Mutating a nanobody against 2-C-methyl-D-erythritol 4-phosphate cytidylyltransferase

The target is 2-C-methyl-D-erythritol 4-phosphate cytidylyltransferase from Verrucomicrobiota, an enzyme of the non-mevalonate pathway to isoprenoids. The site spans two helices, a strand and adjoining loops, where acidic side chains lie among nonpolar ones.

Target sequence: MLSAIIVAAGTSRRMGFDKLIAPLAGAPVLQHSINAFIRSEAVNEVIIVCPEERFTQLDLTQNGTVIKRIDGGADRHNSVSNGLDALDASSTWVAVHDGARPLISQQQIVTTLKAAQRHKAATSARRITETVKRADSNQCISESVDRENLWAMETPQIFSKDLLLDAYAKVEKSQQLVTDEVSALELIGVHTYLVPNPTPNLKITYPEDLALAELLYPESE

Starting nanobody (VHH) sequence: QVQLVESGGGLVQAGGSLRLSCAASGITFGFYNMAWYRQDPGKQRALVAKIYRFGDDDYDDSVKGRFTISRDNAKNTVHLQMNSLKPEDTAVYYCNAKRNSRREDYWGQGTQVTVSS

Here is the predicted structure of the unmutated complex.
């Protein structure tokens, strides 16, 4: 049984408006992110971690998939912890996905799940193709970064439930801020398998990302 | 340091009622999902009813409509109201406190429920 935790509790400080309810192809950004998991035959439960006022603006199809809304916490890892505490007891696999990634494909969800079933932990990712440099505190280039085997992290990130729970128990004990679930697994010495994503899966972060997402939005018919 | 203490078990005739209580100490109660499990002789513990920290509850099909789980966060207690009891409800009942995000899973010592025909 696969449960999906959709992280959607954050504020949109860089946008000046709530990016998660902004329209994309006629529906809220967050709605697209959630519907990708509701439509997946592999997903039995979707837990939406967001404020109640954001949730009430969504029009979600209910098709036998269990849908839950819960409050987030102060930081992203607190929101994921709340989601973990809402998991159905029969859950064995857990996907964590950013609510701001509305373009995730059905194929990528399935491929990442299959990789997680082989490796216990897998994440959607893409190779860095641009030249990368490290800068000093004066914004001067201080060194070149070898981009071979350098990857940009995406979601979904999918794990066996037991492994993710072990990692998050460590996060809670260490009081470390983690930016994603892969970083949490590193605290228990687990190396997550990288699943290349051949399709666009941008995180809506700046106002221009919405226009780009409109252009990239697939014609499903 | 963590203690879950069940009470309210005993012998009751079929069709009767019992109310189980579980008092928790050594935890911040409001962060835990609370549950009642039962164990028949020679079997593994089975979920009877669960109440999430977020308010939702869930029941085994065999007890739906007869049993009600509730929690009192101010008193750090969880209760199981057992109505219309049947002989097949005879078992040891255990209180459980669980917090997935910290990998915490605590159990009481159990209380015997015996339903006579």
């Amino acid at each position: 049984m696969l449960s999906a935790i959709i992280v959607a509790a954050g504020t949109s400080r860089r946008m000046g408006f709530d990016k998660l309810i902004a329209p994309l192809a006629g529906a809220p950004v967050l709605q697209h992110s959630i519907n990708a998991f509701i439509r997946s035959e592999a997903v039995n439960e979707v837990i939406i971690v967001c404020p109640e006022e954001r949730f009430t603006q969504l029009d979600l199809t209910q098709n036998g998939t269990v849908i839950k809304r819960i409050d987030g916490g102060a930081d992203r890892h607190n929101s994921v912890s709340n989601g973990l505490d809402a998991l159905d007891a029969s859950s064995t696999w857990v996907a964590v996905h950013d609510g701001a990634r509305p373009l995730i494909s059905q194929q990528q969800i399935v491929t990442t799940l299959k990789a997680a079933q082989r490796h216990k932990a897998a994440t959607s990712a893409r190779r860095i193709t641009e030249t990368v440099k490290r800068a000093d505190s004066n914004q001067c280039i201080s060194e070149s970064v070898d981009r071979e085997n350098l990857w940009a992290m995406e979601t979904p990130q999918i794990f066996s439930k037991d492994l993710l729970l072990d990692a998050y128990a460590k996060v809670e004990k260490s009081q470390q801020l983690v930016t994603d679930e892969v970083s949490a697994l590193e605290l228990i010495g687990v190396h997550t398998y990288l699943v290349p994503n051949p399709t666009p899966n941008l995180k809506i972060t700046y106002p221009e990302d919405l226009a780009l997402a409109e252009l990239l939005y697939p014609e499903s018919e | 340091q963590v203690q879950l203490v069940e009470s309210g078990g005993g012998l009751v005739q079929a069709g009767g009622s019992l109310r189980l209580s579980c008092a928790a100490s050594g935890i911040t109660f409001g962060f835990y999902n609370m549950a009642w499990y039962r164990q028949d002789p020679g079997k593994q513990r089975a979920l009877v009813a669960k109440i999430y920290r977020f308010g939702d509850d869930d029941y085994d099909d065999s007890v739906k409509g007869r049993f009600t789980i509730s929690r009192d966060n101010a008193k750090n207690t969880v209760h199981l109201q057992m109505n219309s009891l049947k002989p097949e409800d005879t078992a040891v009942y255990y209180c459980n406190a669980k917090r997935n995000s910290r990998r915490e899973d605590y159990w009481g010592q159990g209380t015997q429920v015996t339903v006579s025909s």

All structures and binding outcomes here are predictions, with no affinity measurement to support them. Residues are numbered sequentially along each chain, without an antibody numbering scheme.

In the starting design, Asn33 of CDR1 hydrogen bonds to the backbone of target Asp85. CDR2 meets the same region through Tyr52, Arg53 and Phe54. CDR3, from Asn100 to Arg103, links the target helix carrying Asp85 to the one carrying Asp162 and Glu172. Each variant is made from the best design so far and compared with it.

1. Mutating Arg103 to Tyr in CDR3 is predicted to impair binding. The arginine lies against target Asp162 and Leu165 and forms salt bridges with Asp162 and Asp166. The variant cannot be placed reliably on the target, but a neutral tyrosine cannot form those salt bridges, which probably explains the loss. Arg103 stays.

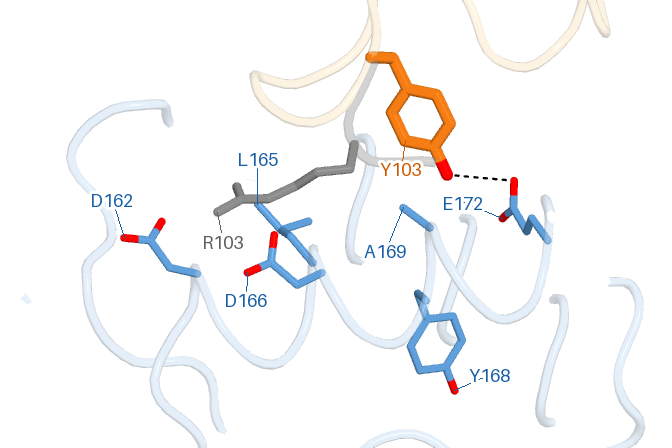
Arg103 to Tyr, with the old side chain in gray, the new one in orange, and target residues including Asp162, Leu165 and Asp166 in blue. Here and below, any dashes link polar atoms that lie close in one sampled model; only those that persist from model to model count as bonds in the text.

2. This variant combines Phe54 to Trp in CDR2 with Arg99 to Phe and Arg103 to Lys in CDR3, and is predicted to impair binding. Phe54 rests on target Ile70, Asn82, Asp85 and Ala86, while Arg99 only grazes Asp85. The new contacts are uncertain. Tryptophan may be too bulky, or lysine may span the target's Asp162 and Asp166 less well than arginine, but no single mutation can be blamed. None is kept.

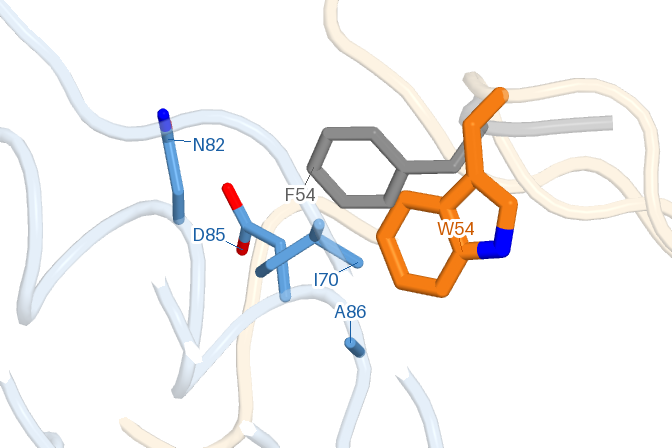
Phe54 to Trp, overlaid on the earlier design's pose, with target Ile70, Asn82, Asp85 and Ala86.

3. Phe54 to Glu, together with Arg99 to Lys, is predicted to impair binding. Lysine preserves the charge at a marginal contact, whereas glutamate replaces a ring beside target Asp85 with a negative charge. Repulsion is a plausible cause, although the variant has no dependable pose and the pair does not separate the two effects. Both mutations are dropped.

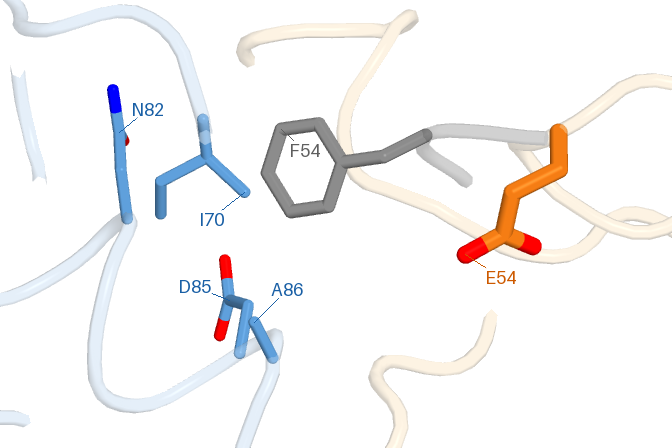
Phe54 to Glu, shown with target Ile70, Asn82, Asp85 and Ala86.

4. When Asn33 is changed to Lys in CDR1, the mutation is predicted to impair binding. The short amide of asparagine hydrogen bonds to the backbone of target Asp85. Where lysine would sit is unclear, but it is probably too long to reproduce that bond. An acidic surface need not reward a positive charge at every position, and Asn33 is retained.

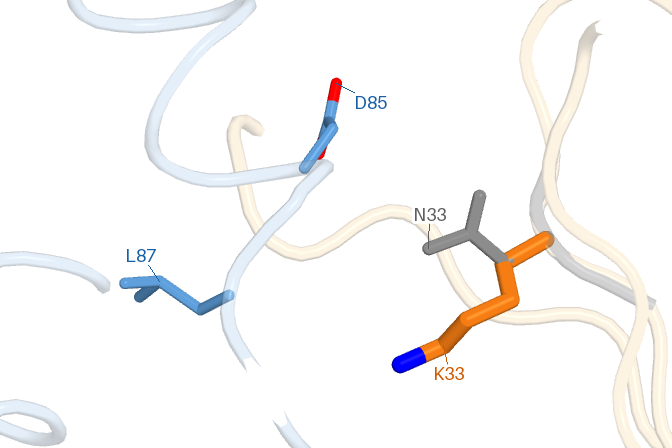
Asn33 to Lys, superimposed on the earlier design's pose, with target Asp85 and Leu87.

5. On its own, Phe54 to Glu is predicted to impair binding. The glutamate of variant 3 is therefore unfavorable even with Arg99 intact. No reliable complex shows its contacts, but a carboxylate seems ill suited to a place between the target's nonpolar Ile70 and acidic Asp85. The starting design remains the best so far.

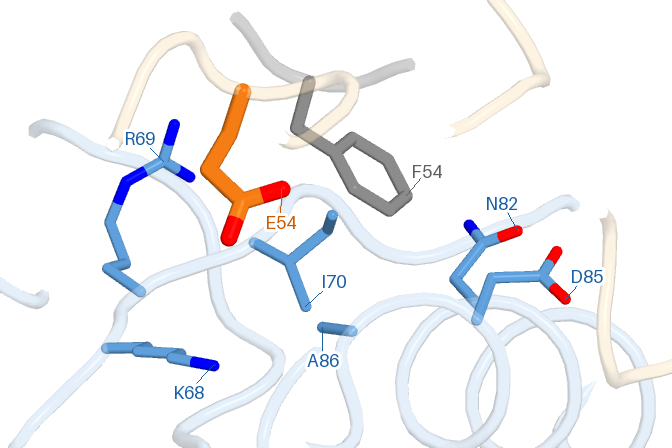
Phe54 to Glu, with target Lys68, Arg69, Ile70, Asn82, Asp85 and Ala86.

6. The CDR3 mutation Asn100 to Thr is predicted to impair binding. Asparagine hydrogen bonds to the backbone of target Leu84 and touches Leu165, while its own backbone bonds to target Asp85. Threonine branches close to the main chain and might disturb the local loop shape, although its placement is too uncertain to confirm this. It is not kept.

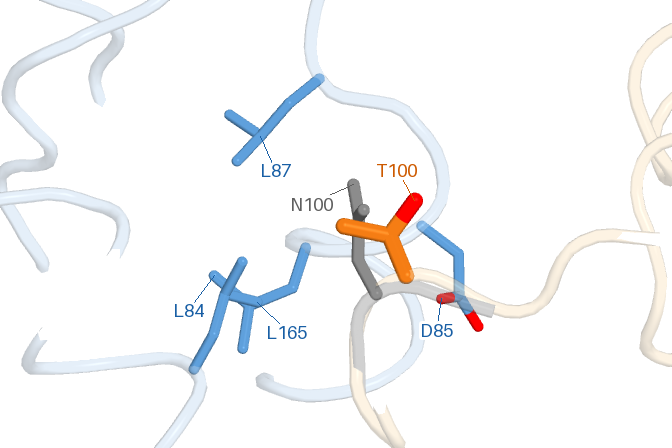
Asn100 to Thr, with target Leu84, Asp85, Leu87 and Leu165.

7. Changing Phe54 to Tyr is predicted to impair binding. The mutation only adds a hydroxyl to the ring that lies against target Ile70, Asn82, Asp85 and Ala86. That group may lack room or a bonding partner at the tip of a rigid ring, but the model offers no trustworthy arrangement to check. The starting design stands.

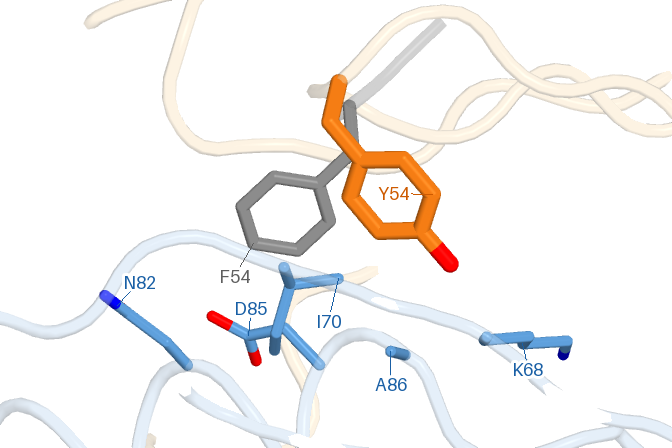
Phe54 to Tyr, with target Lys68, Ile70, Asn82, Asp85 and Ala86.

8. The mutation Asn100 to Pro is predicted to improve binding greatly. Proline gives up the hydrogen bonds to target Leu84 and Asp85 and nestles against Asp85 and Leu165. Elsewhere, binder Ser101 gains contact with target Leu84, and binder Phe54 loses contact with Asp85. Because its ring restricts the backbone, proline may hold CDR3 in a shape that fits the site, outweighing the lost bonds. This variant becomes the best design so far.

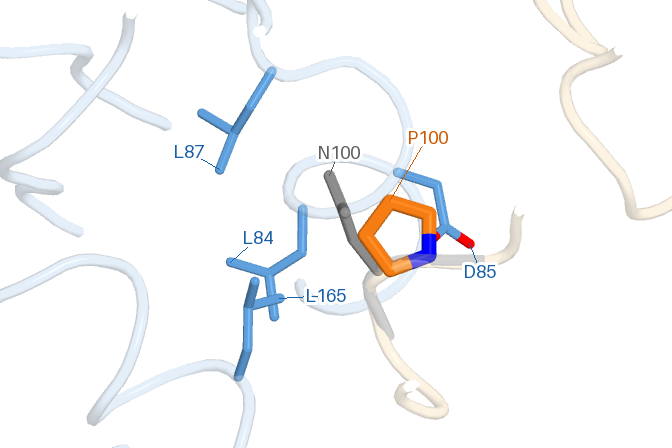
Asn100 to Pro, with target Leu84, Asp85, Leu87 and Leu165.

9. Arg53 to Lys and Asp56 to Ile in CDR2, with Lys98 to Asp in CDR3, are together predicted to improve binding. Lys53 keeps the salt bridge to target Asp85 and also presses against that residue. Ile56 leans on target Lys68, which the aspartate scarcely reached. Binder position 98 has no steady contact before or after, and Ser101 loses its contact with target Leu84. Closer CDR2 packing may explain the gain, but the credit cannot be divided. All three mutations carry forward.

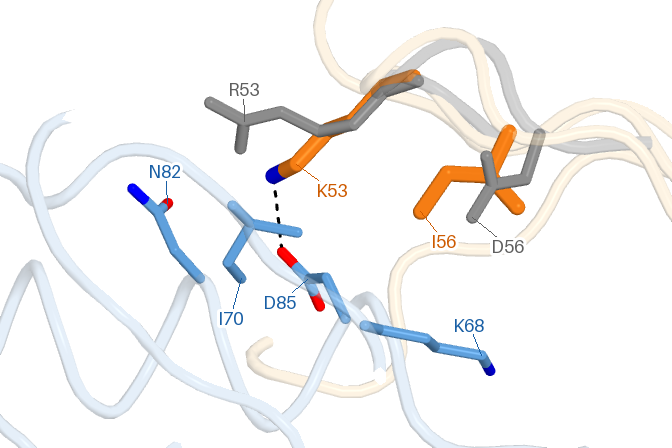
Arg53 to Lys and Asp56 to Ile, with target Lys68, Ile70, Asn82 and Asp85.

10. Pairing Asp58 to Asn in CDR2 with Pro100 to Asp is predicted to impair binding severely. Asp58 lies near the like charge of target Asp88, so neutralizing it looks reasonable. Asp100, however, removes proline's restraint and would bring a negative charge toward target Asp85. That seems the likelier cause, though neither mutation is isolated and the bound geometry is uncertain. Both are discarded.

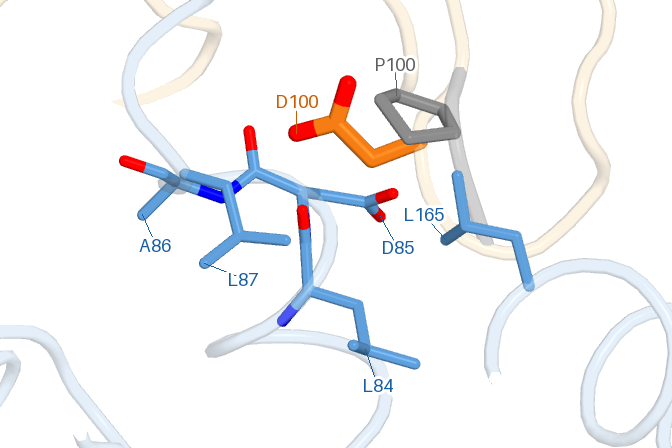
Pro100 to Asp, overlaid on the earlier design's pose, with target residues including Leu84, Asp85 and Leu165.

11. A variant with Gly30 to Ser in CDR1 and Phe54 to Gln in CDR2 is predicted to improve binding. Position 30 makes no lasting target contact in either form. Gln54 stays on target Ile70, leaves Asn82, Asp85 and Ala86, and reaches Asp71, hydrogen bonding to its backbone. Unlike glutamate, glutamine is neutral and can donate a hydrogen bond, which may suit these acidic surroundings. Ser30 could also contribute, and both mutations are kept.

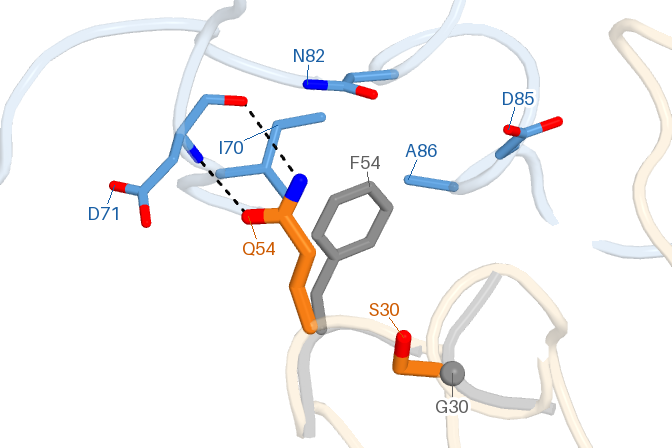
Phe54 to Gln and Gly30 to Ser, with target Ile70, Asp71, Asn82, Asp85 and Ala86.

12. Tyr52 to His in CDR2 and Ser101 to Asn in CDR3 are jointly predicted to impair binding greatly. Tyr52 covers target Ala86 and hydrogen bonds to the backbone of Leu87. Ser101 fits against target Ser81, bonds to Asp85 through both side chain and backbone, and shares a backbone hydrogen bond with Ala169. Histidine may fall short and asparagine may crowd its site, but the variant has no reliable pose to distinguish these explanations. Neither is kept.

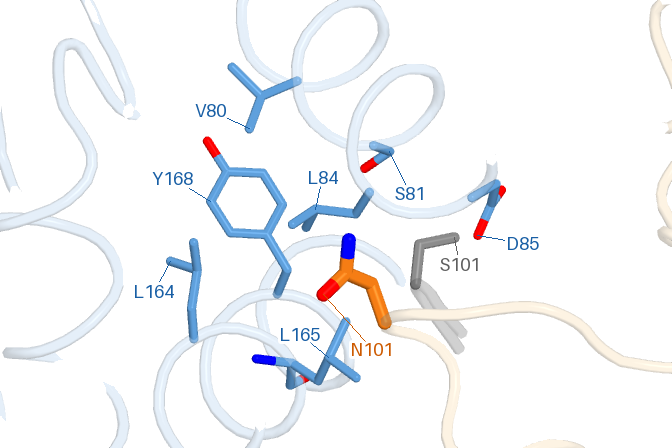
Ser101 to Asn, placed on the earlier design's pose, with target residues including Ser81, Leu84, Asp85 and Tyr168.

13. The combination of Asn33 to His, Tyr52 to Val and Arg99 to Tyr is predicted to impair binding sharply. It alters all three CDRs, and the resulting contacts are unresolved. Valine cannot reproduce tyrosine's hydrogen bond to target Leu87, and histidine may distort the bond to the Asp85 backbone. Arg99 hardly meets the target, though replacing it could affect loop shape. The best design so far is unchanged.

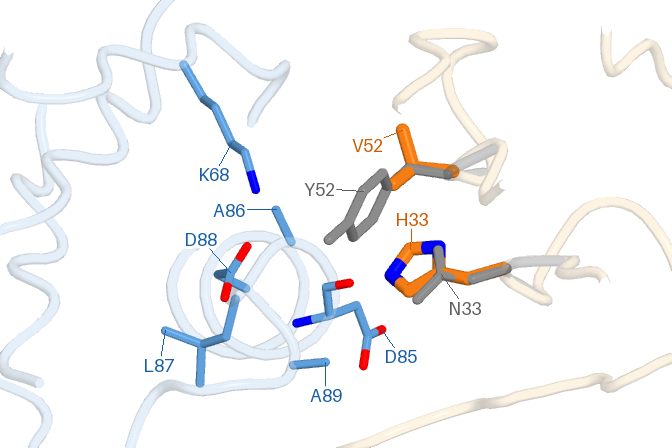
Tyr52 to Val and Asn33 to His, overlaid on the earlier design's pose, with target Lys68 and Asp85 through Ala89.

14. Mutating Pro100 to Tyr is predicted to impair binding. Where proline touches target Asp85 and Leu165, tyrosine spreads over Leu84, Leu87 and Leu165, and its backbone bonds to Asp85. However, binder Ser101 loses its backbone hydrogen bond with target Ala169. This suggests that the seating of the loop matters more than added hydrophobic contact. Pro100 stays.

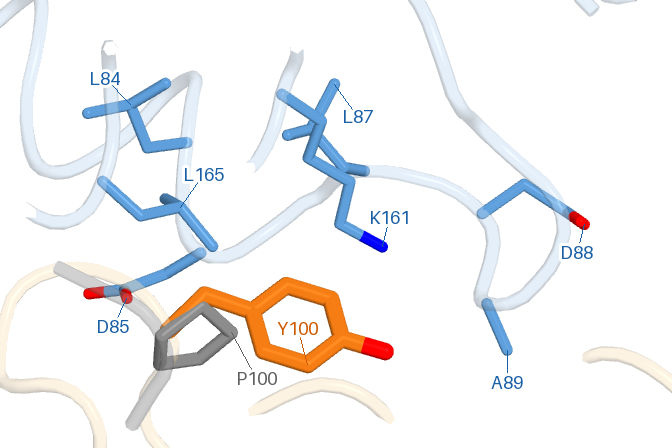
Pro100 to Tyr, with target residues including Leu84, Asp85, Leu87 and Leu165.

15. In CDR3, Arg102 to Leu is predicted to leave binding about the same. Both side chains lie against target Glu172, but only arginine forms a salt bridge. That pairing apparently adds little, perhaps because water competes for the charges. The design with Arg102 carries forward.

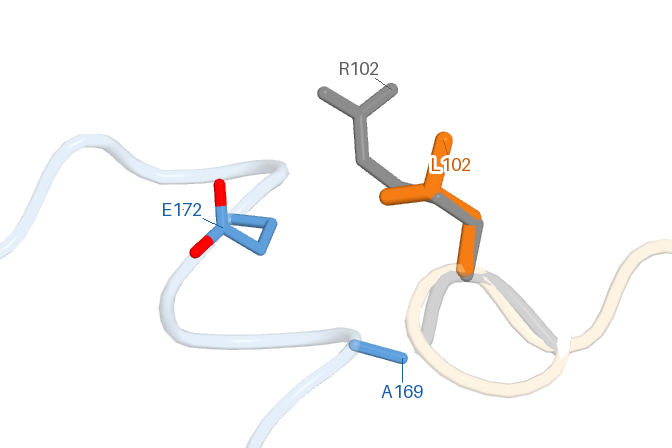
Arg102 to Leu, with target Ala169 and Glu172.

16. The CDR2 mutation Asp57 to Ile is predicted to improve binding. Neither residue touches the target consistently, so contacts do not explain the result. Less negative charge near an acidic site, or a shift in loop conformation, might be responsible. Ile57 is kept.

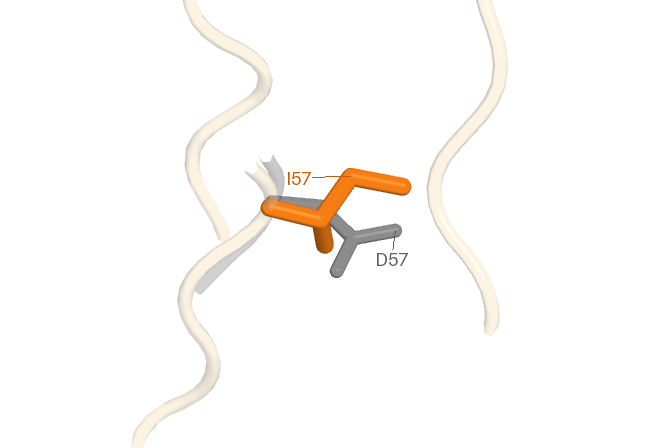
Asp57 to Ile, with no target residue near enough to be drawn.

Variant 16 is the best design overall. It has a confidently modelled interface and is predicted to bind far better than the start. It carries Gly30 to Ser, Arg53 to Lys, Phe54 to Gln, Asp56 to Ile, Asp57 to Ile, Lys98 to Asp and Asn100 to Pro.

Final sequence: QVQLVESGGGLVQAGGSLRLSCAASGITFSFYNMAWYRQDPGKQRALVAKIYKQGIIDYDDSVKGRFTISRDNAKNTVHLQMNSLKPEDTAVYYCNADRPSRREDYWGQGTQVTVSS

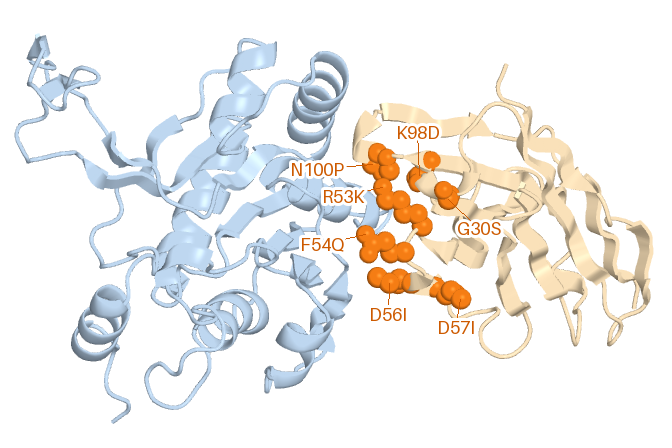
The whole final complex, with the target in pale blue, the binder in pale orange, and side chains that differ from the start as orange spheres.

The predictions favor a binder that surrounds target Asp85 and extends onto the neighboring helix. In CDR3, they favor proline at 100, a small hydrogen-bonding serine at 101, and arginine at 103 facing target Asp162 and Asp166. Binder position 102 accepts leucine as readily as arginine. Binder Asn33 and Tyr52 supply hydrogen bonds to the target backbone, while Lys53 pairs with target Asp85. Toward the strand, the favored CDR2 has a neutral glutamine at 54 and isoleucine at 56, with another isoleucine just off the interface at 57. The preferences at 52, 53, 56 and 101, and for glutamine at 54, are less certain because they rest on combined mutations.

The predictions disfavor lysine at binder position 33, glutamate or tyrosine at 54, threonine or tyrosine at 100, and tyrosine at 103. More broadly, they argue against placing negative charge beside target Asp85, and against enlarging a side chain at the expense of the backbone fit of CDR3.